Researcher: The target is an orphan protein from Gammaproteobacteria.

Target sequence: MMMAQTDNPTIKCGTHGTVNSAVVCCHLLQKTEGVLGFVENSPEPDDLQAWCGACEEFFLSEGEMTEAFRAFNNFSLVCEFCYAKIKQQHSANP

Starting minibinder: NSDERRRELIEILKQAKNVDELRELAKEIMKKYKAEDVWRAAVVVLKFYYPSASEKDKKKLEKIIEEVREWYERNKHQ

Here is the predicted structure of the unmutated complex.
């Protein structure tokens, strides 16, 4: 209950001003030409959270969010527009 | 600025090795930082950890966010 009613954090995004923030694993912020996968685990539509396929495989092998997983995932805060771009790059490549 | 402070506090909270340590780190930053900055950082970290946490850890995370929220309400005009 408390998590679902918590205000969505905002971030200052250059020319876009104050916008909603999102979180992604560190791997999704790396420059790459390949598709890393994009697994969303957002509990609410405005609570944008995702990680790459490698993070998903690691999470599933651990069975829960462990210290090792958190270190591997090493999430970062991005703006909602950057999140959308990353999602397109890593989930829509046919 | 406030976004930089939130990122700093997020990085501090990310150092927690488990949920019990997360609670202790949250209590430490409550002593040193403005209520708004602590609240904004705690929300990010706790909302990220919660969906994928075990049922045991989910209950602990719910207690932590409640403790931080109560403290925030008492201190938000500081």
């Amino acid at each position: 209950m408390m998590m679902a009613q918590t205000d969505n954090p905002t971030i200052k995004c250059g020319t876009h001003g104050t916008v909603n923030s999102a979180v992604v694993c560190c791997h999704l912020l790396q420059k790459t030409e390949g598709v890393l996968g994009f697994v969303e685990n957002s509990p609410e539509p405005d609570d944008l959270q995702a990680w790459c396929g490698a993070c998903e495989e690691f999470f599933l092998s651990e069975g829960e969010m462990t210290e090792a997983f958190r270190a591997f995932n090493n999430f970062s805060l991005v703006c909602e527009f950057c999140y959308a771009k990353i999602k397109q790059q890593h989930s829509a490549n046919p | 600025n406030s976004d930089e402070r939130r990122r700093e506090l997020i990085e501090i909270l990310k150092q927690a090795k488990n949920v019990d340590e997360l609670r202790e780190l949250a209590k430490e930053i409550m002593k040193k930082y403005k209520a708004e900055d602590v609240w904004r950082a705690a929300v990010v970290v706790l909302k990220f950890y919660y969906p994928s946490a075990s049922e045991k850890d989910k209950k602990k995370l719910e207690k932590i966010i409640e403790e931080v929220r109560e403290w925030y309400e008492r201190n938000k005009h500081q």

Modeller: All structures and binding effects here are predictions, and none has been measured.

Researcher: What does F48H do, in the binder's third helix?

Modeller: F48 rests among the target's V23, Q49, W51, N73 and F75. The replacement is disfavored by the calculation. Histidine keeps most of that packing and hydrogen-bonds to Q49 and N73, but this partly aromatic pocket probably suits a nonpolar ring better. The starting design remains the parent.

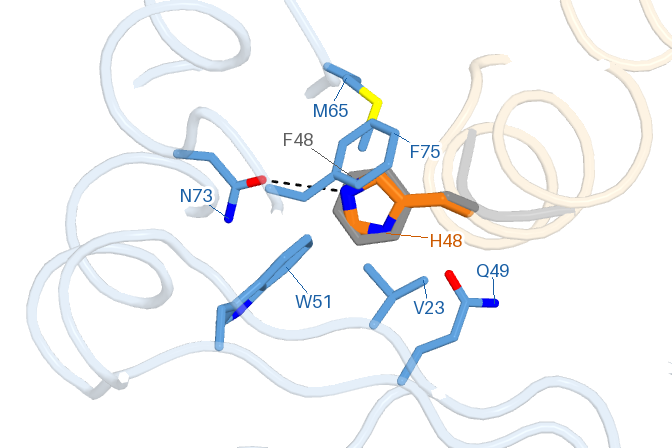
F48H beside target V23, Q49, W51, N73 and F75, with the old side chain gray, the new one orange and target residues blue. The close-ups each come from a single predicted structure, whose polar contacts are dashed; some don't hold up in repeat predictions, and the text doesn't count them.

Researcher: And K14L, in the first helix?

Modeller: K14 lies against target N74 and F75, hydrogen-bonding to N74 and to the backbone of F75. This variant comes out far behind in the prediction. It has no reliable binding pose, plausibly because leucine cannot supply those hydrogen bonds.

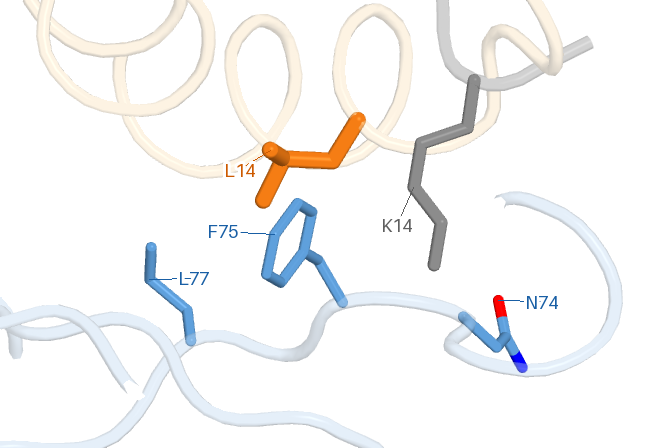
K14L with target N74, F75 and L77.

Researcher: How does D3M fare, near the start of that helix?

Modeller: D3 touches target I11 and accepts a hydrogen bond from the K12 backbone. The calculation strongly disfavors the replacement. Methionine still reaches I11, but the hydrogen bond goes, as does binder R7's packing against target L77. The carboxylate probably helps fasten this end of the helix to the target's strand.

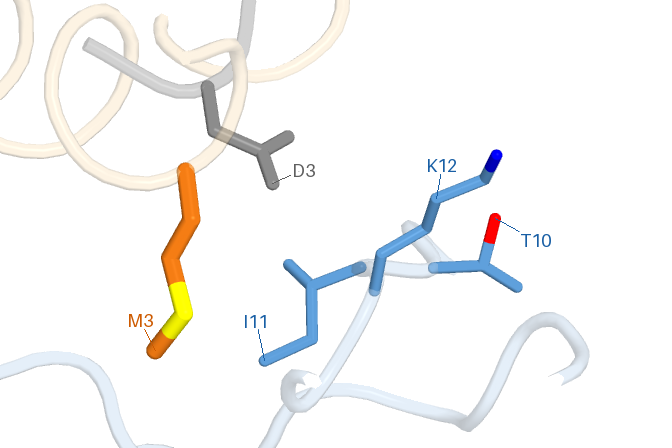
D3M with target T10, I11 and K12.

Researcher: What about K14R?

Modeller: It keeps the positive charge of the lysine that bonds to target N74 and F75. The variant falls far behind the parent in the prediction. Arginine makes hydrogen bonds to the same partners but no longer packs against N74, and binder K47 loses its salt bridge to target D47. The bulkier tip may disturb how the binder sits.

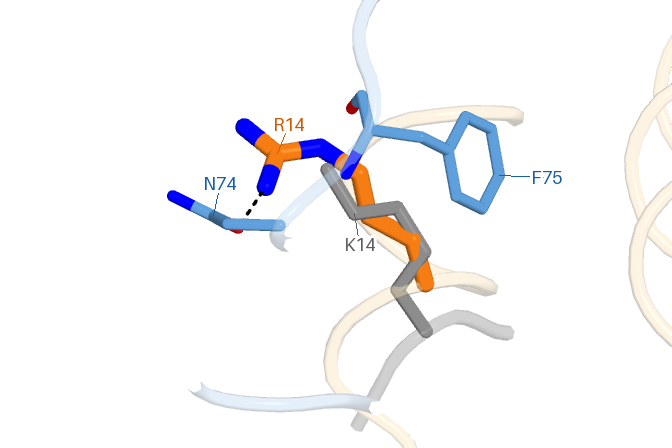
K14R with target N74 and F75.

Researcher: What happens with E62D, in the fourth helix?

Modeller: E62 only grazes target M3. The prediction is essentially unchanged, so the parent stays. Aspartate gains a hydrogen bond to the M3 backbone, which may be too exposed to water to add much.

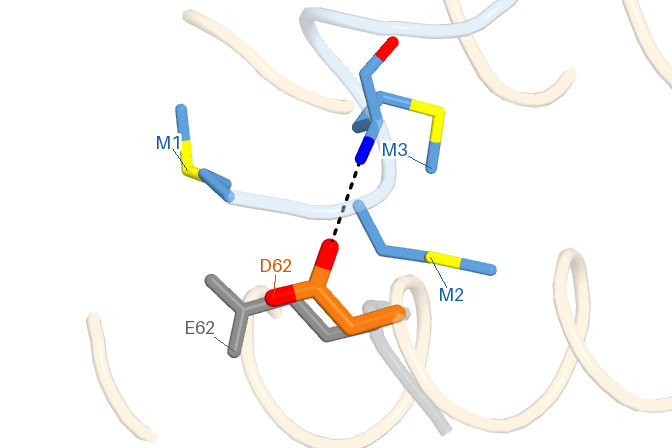
E62D with target M1, M2 and M3.

Researcher: And Y50F, in the third helix?

Modeller: Y50 leans on target M3. This variant comes out behind in the prediction. Phenylalanine keeps M3 and also reaches M1, so the contacts do not explain the drop, though it suggests a role for the hydroxyl.

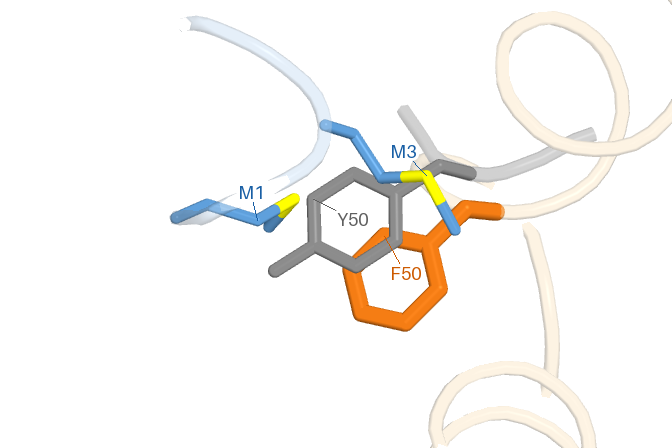
Y50F with target M1 and M3.

Researcher: What does V44G do in the same helix?

Modeller: V44 nestles against target P9, F75 and L77. The replacement is heavily disfavored by the calculation. No dependable pose emerges. Glycine probably leaves a hole in this hydrophobic patch, and it may also loosen the helix.

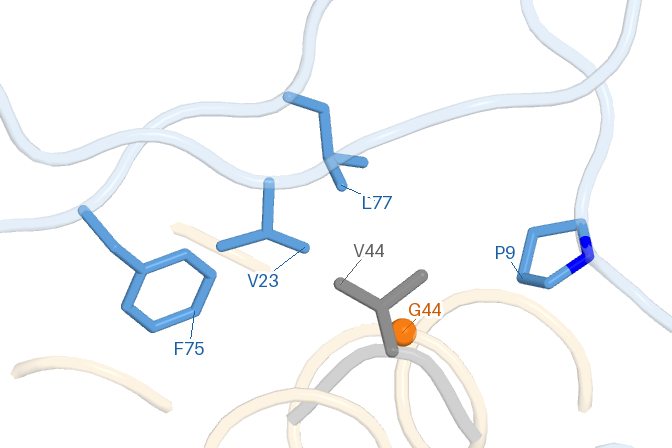
V44G with target P9, V23, F75 and L77.

Researcher: How about I65L, in the fourth helix?

Modeller: I65 contacts M2 and M3 in the target's N-terminal helix. The variant comes out ahead in the prediction and becomes the parent. Leucine touches M3 and T6, while binder K47 picks up M3 and binder R69 picks up M1. Branching farther from the backbone may let the target's N-terminus settle more closely, and leucine generally suits a helix better.

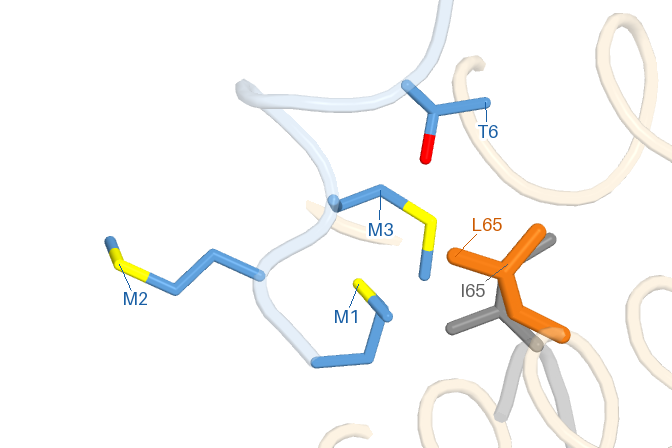
I65L with target M1, M2, M3 and T6.

Researcher: What comes of P51Y, in the third helix?

Modeller: P51 sits against P43 in a target loop. The calculation puts the variant about level with the parent, which keeps its proline. Tyrosine retains P43, adds S42 and hydrogen-bonds to D47. Those gains may be too peripheral to matter, or offset by losing proline's rigidity.

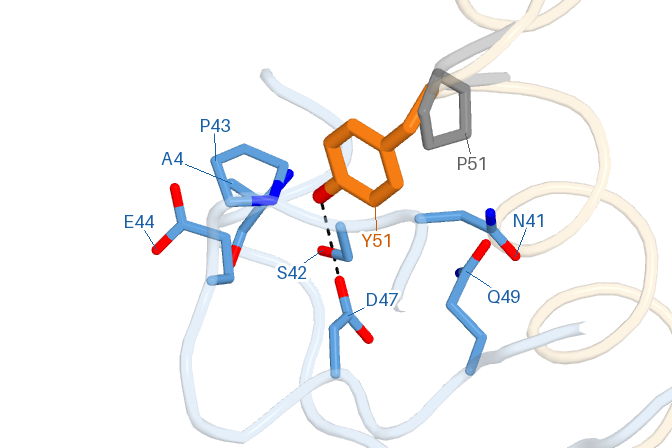
P51Y with target S42, P43 and D47.

Researcher: And R40H, earlier in that helix?

Modeller: In this parent, R40 just brushes target P9. The replacement is disfavored by the calculation. Histidine packs against P9 and bonds to the T10 backbone, but binder D3 and R6 lose their hydrogen bonds to the backbone of target K12 and T10. The local gain seems to come at the first helix's expense.

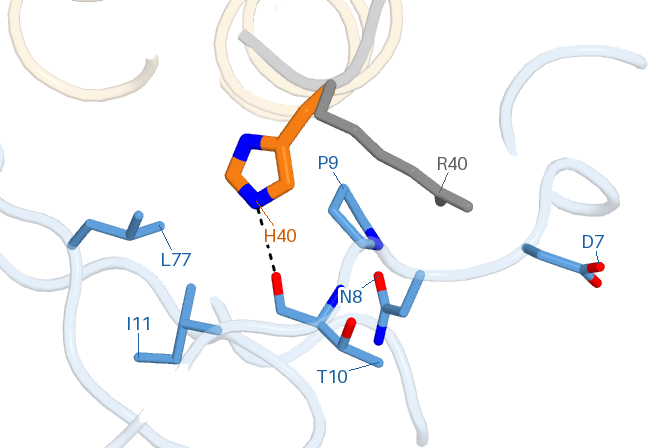
R40H with target P9, T10 and I11.

Researcher: What does L65F give?

Modeller: The parent's leucine lies against target M3 and T6. The prediction shows little difference, and leucine stays. Phenylalanine reaches the same residues. Binder S52 gains target M65, while binder L46 loses M3 and R69 loses its bond to T6. The site appears to have room for a ring without rewarding it.

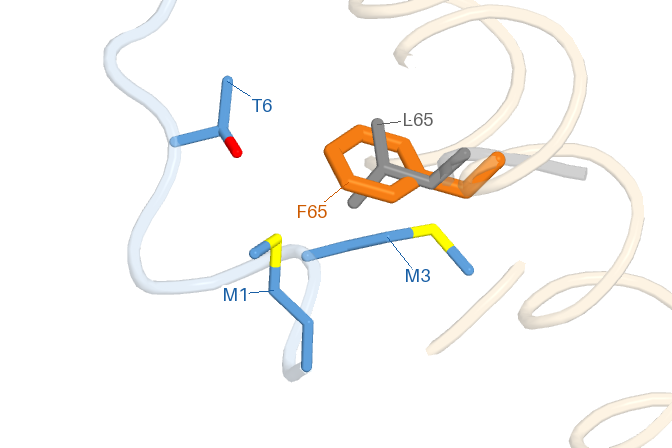
L65F with target M1, M3 and T6.

Researcher: How does K47R compare, in the third helix?

Modeller: K47 touches target M3, hydrogen-bonds to N8 and the T6 backbone, and forms a salt bridge with D47. Its own backbone bonds to Q49. The variant comes out about even in the prediction and is not carried forward. Arginine keeps the salt bridge and adds bonds to T6 and the D7 backbone, while binder R69 loses its bond to T6. Either long, positive side chain seems to suit this acidic spot.

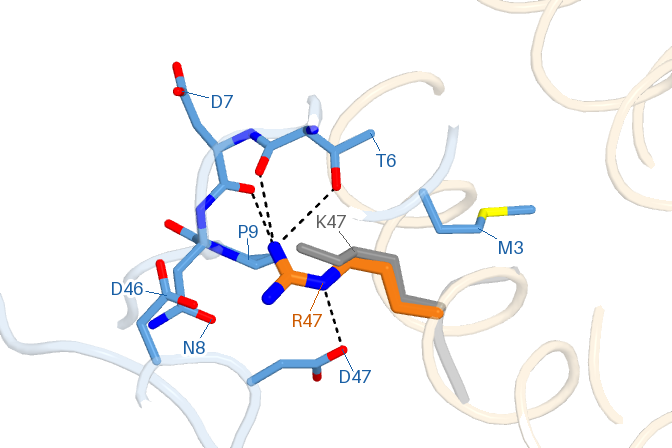
K47R with target T6, D7, N8 and D47.

Researcher: And Y50Q?

Modeller: This swaps the ring resting on target M3 for a flexible amide. The calculation disfavors it. Glutamine makes no lasting target contact, binder W39 and V43 lose T6, and binder L46 loses M3. Taken with Y50F, this suggests that tyrosine's ring and polar tip both matter here.

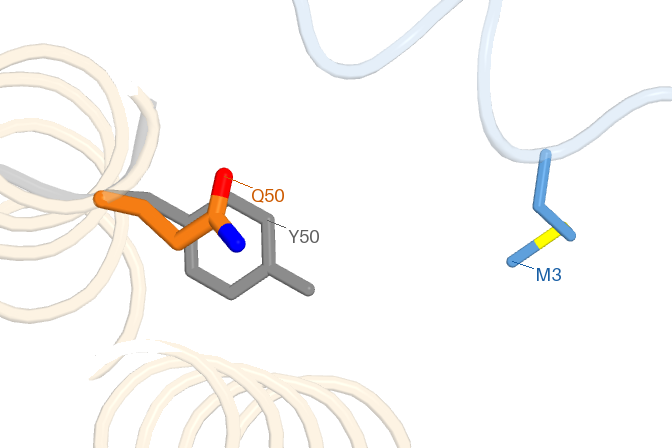
Y50Q with target M3.

Researcher: What about K14G?

Modeller: It removes the side chain that holds target N74 and F75. The variant comes out far behind in the prediction. Its placement on the target is uncertain. With leucine and arginine also disfavored, the likely requirement is lysine's particular combination of a slender chain and a compact hydrogen-bonding tip.

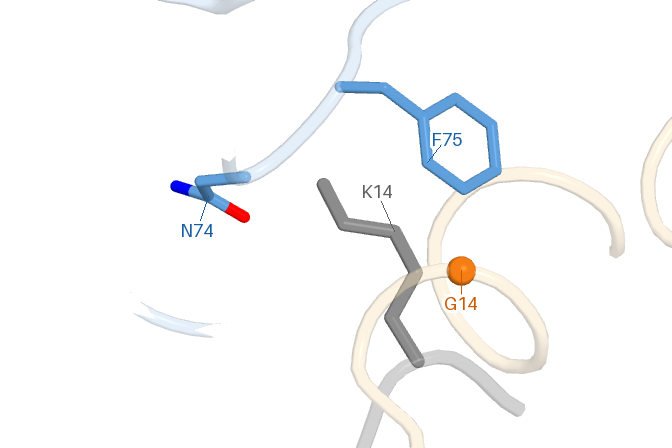
K14G with target N74 and F75.

Researcher: What does S52L do, in the third helix?

Modeller: S52 touches target F59. The replacement is disfavored by the calculation. Leucine reaches W51 and M65 as well as F59, but binder K47 loses its backbone bond to Q49, and binder F48 gives up N73 for M65. The added bulk probably nudges these neighbours out of place.

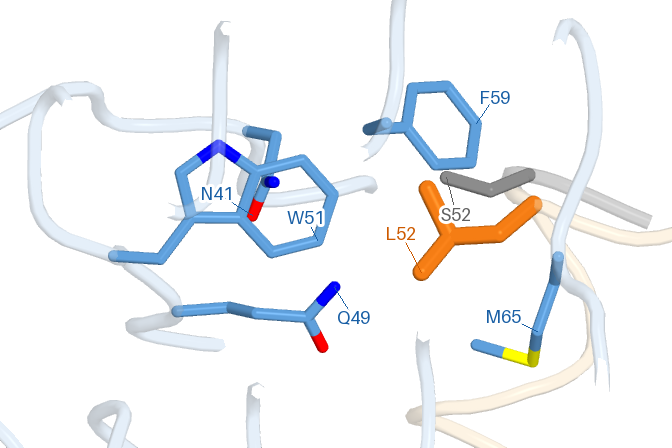
S52L with target W51, F59 and M65.

Researcher: And R6L, in the first helix?

Modeller: R6 hydrogen-bonds to the backbone of target T10. This variant is favored by the calculation and becomes the parent. Leucine gives up that bond and packs against target L77, while binder D3 gains contact with I11. Extending the hydrophobic patch is probably worth more than an exposed bond from a flexible arginine.

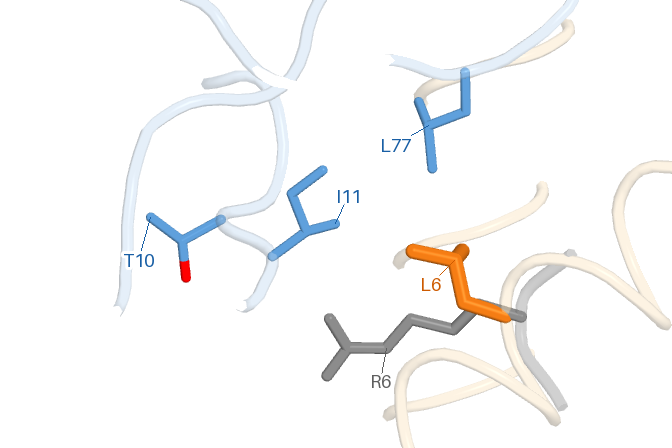
R6L with target T10, I11 and L77.

Researcher: Which design is best overall?

Modeller: The one carrying R6L+I65L. It comes out far ahead of the start in the prediction, with a confidently modelled interface. Here L65 lies against target M2 and M3, so its earlier contact with T6 may not be essential.

Final sequence: NSDERLRELIEILKQAKNVDELRELAKEIMKKYKAEDVWRAAVVVLKFYYPSASEKDKKKLEKILEEVREWYERNKHQ

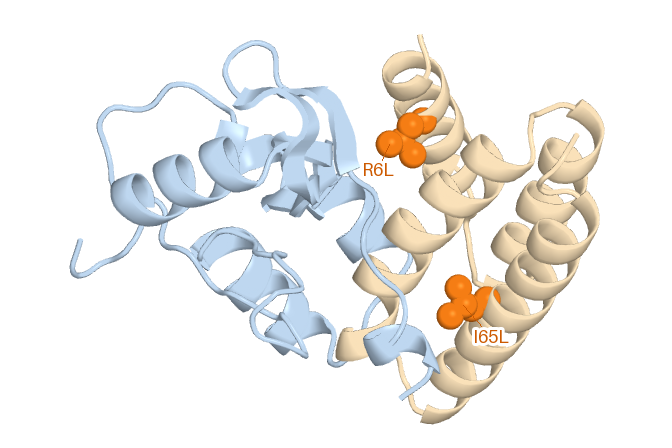
The whole final complex, with the target pale blue, the binder pale orange and the side chains that differ from the start as orange spheres.

Researcher: So what does this target want from a binder?

Modeller: The predictions favor nonpolar cover for the target's P9, F75 and L77, supplied by binder V44 and L6, and phenylalanine at binder position 48 beside target V23 and W51. Against the target's N-terminal methionines, they favor tyrosine at binder position 50 and leucine at 65, where phenylalanine does about as well.

The favored polar anchors are binder K14 on target N74 and F75, binder D3 on the target K12 backbone, and lysine or arginine at binder position 47 facing target D47. Arginine is preferred to histidine at binder position 40, while 51 and 62 tolerate the replacements tried.

The predictions argue against replacing K14, even with arginine, and against removing D3's carboxylate, hollowing out position 44, putting histidine at 48 or crowding 52 with leucine. Extra contacts alone are a poor guide, since several variants gain them while their neighbours lose hold of the target.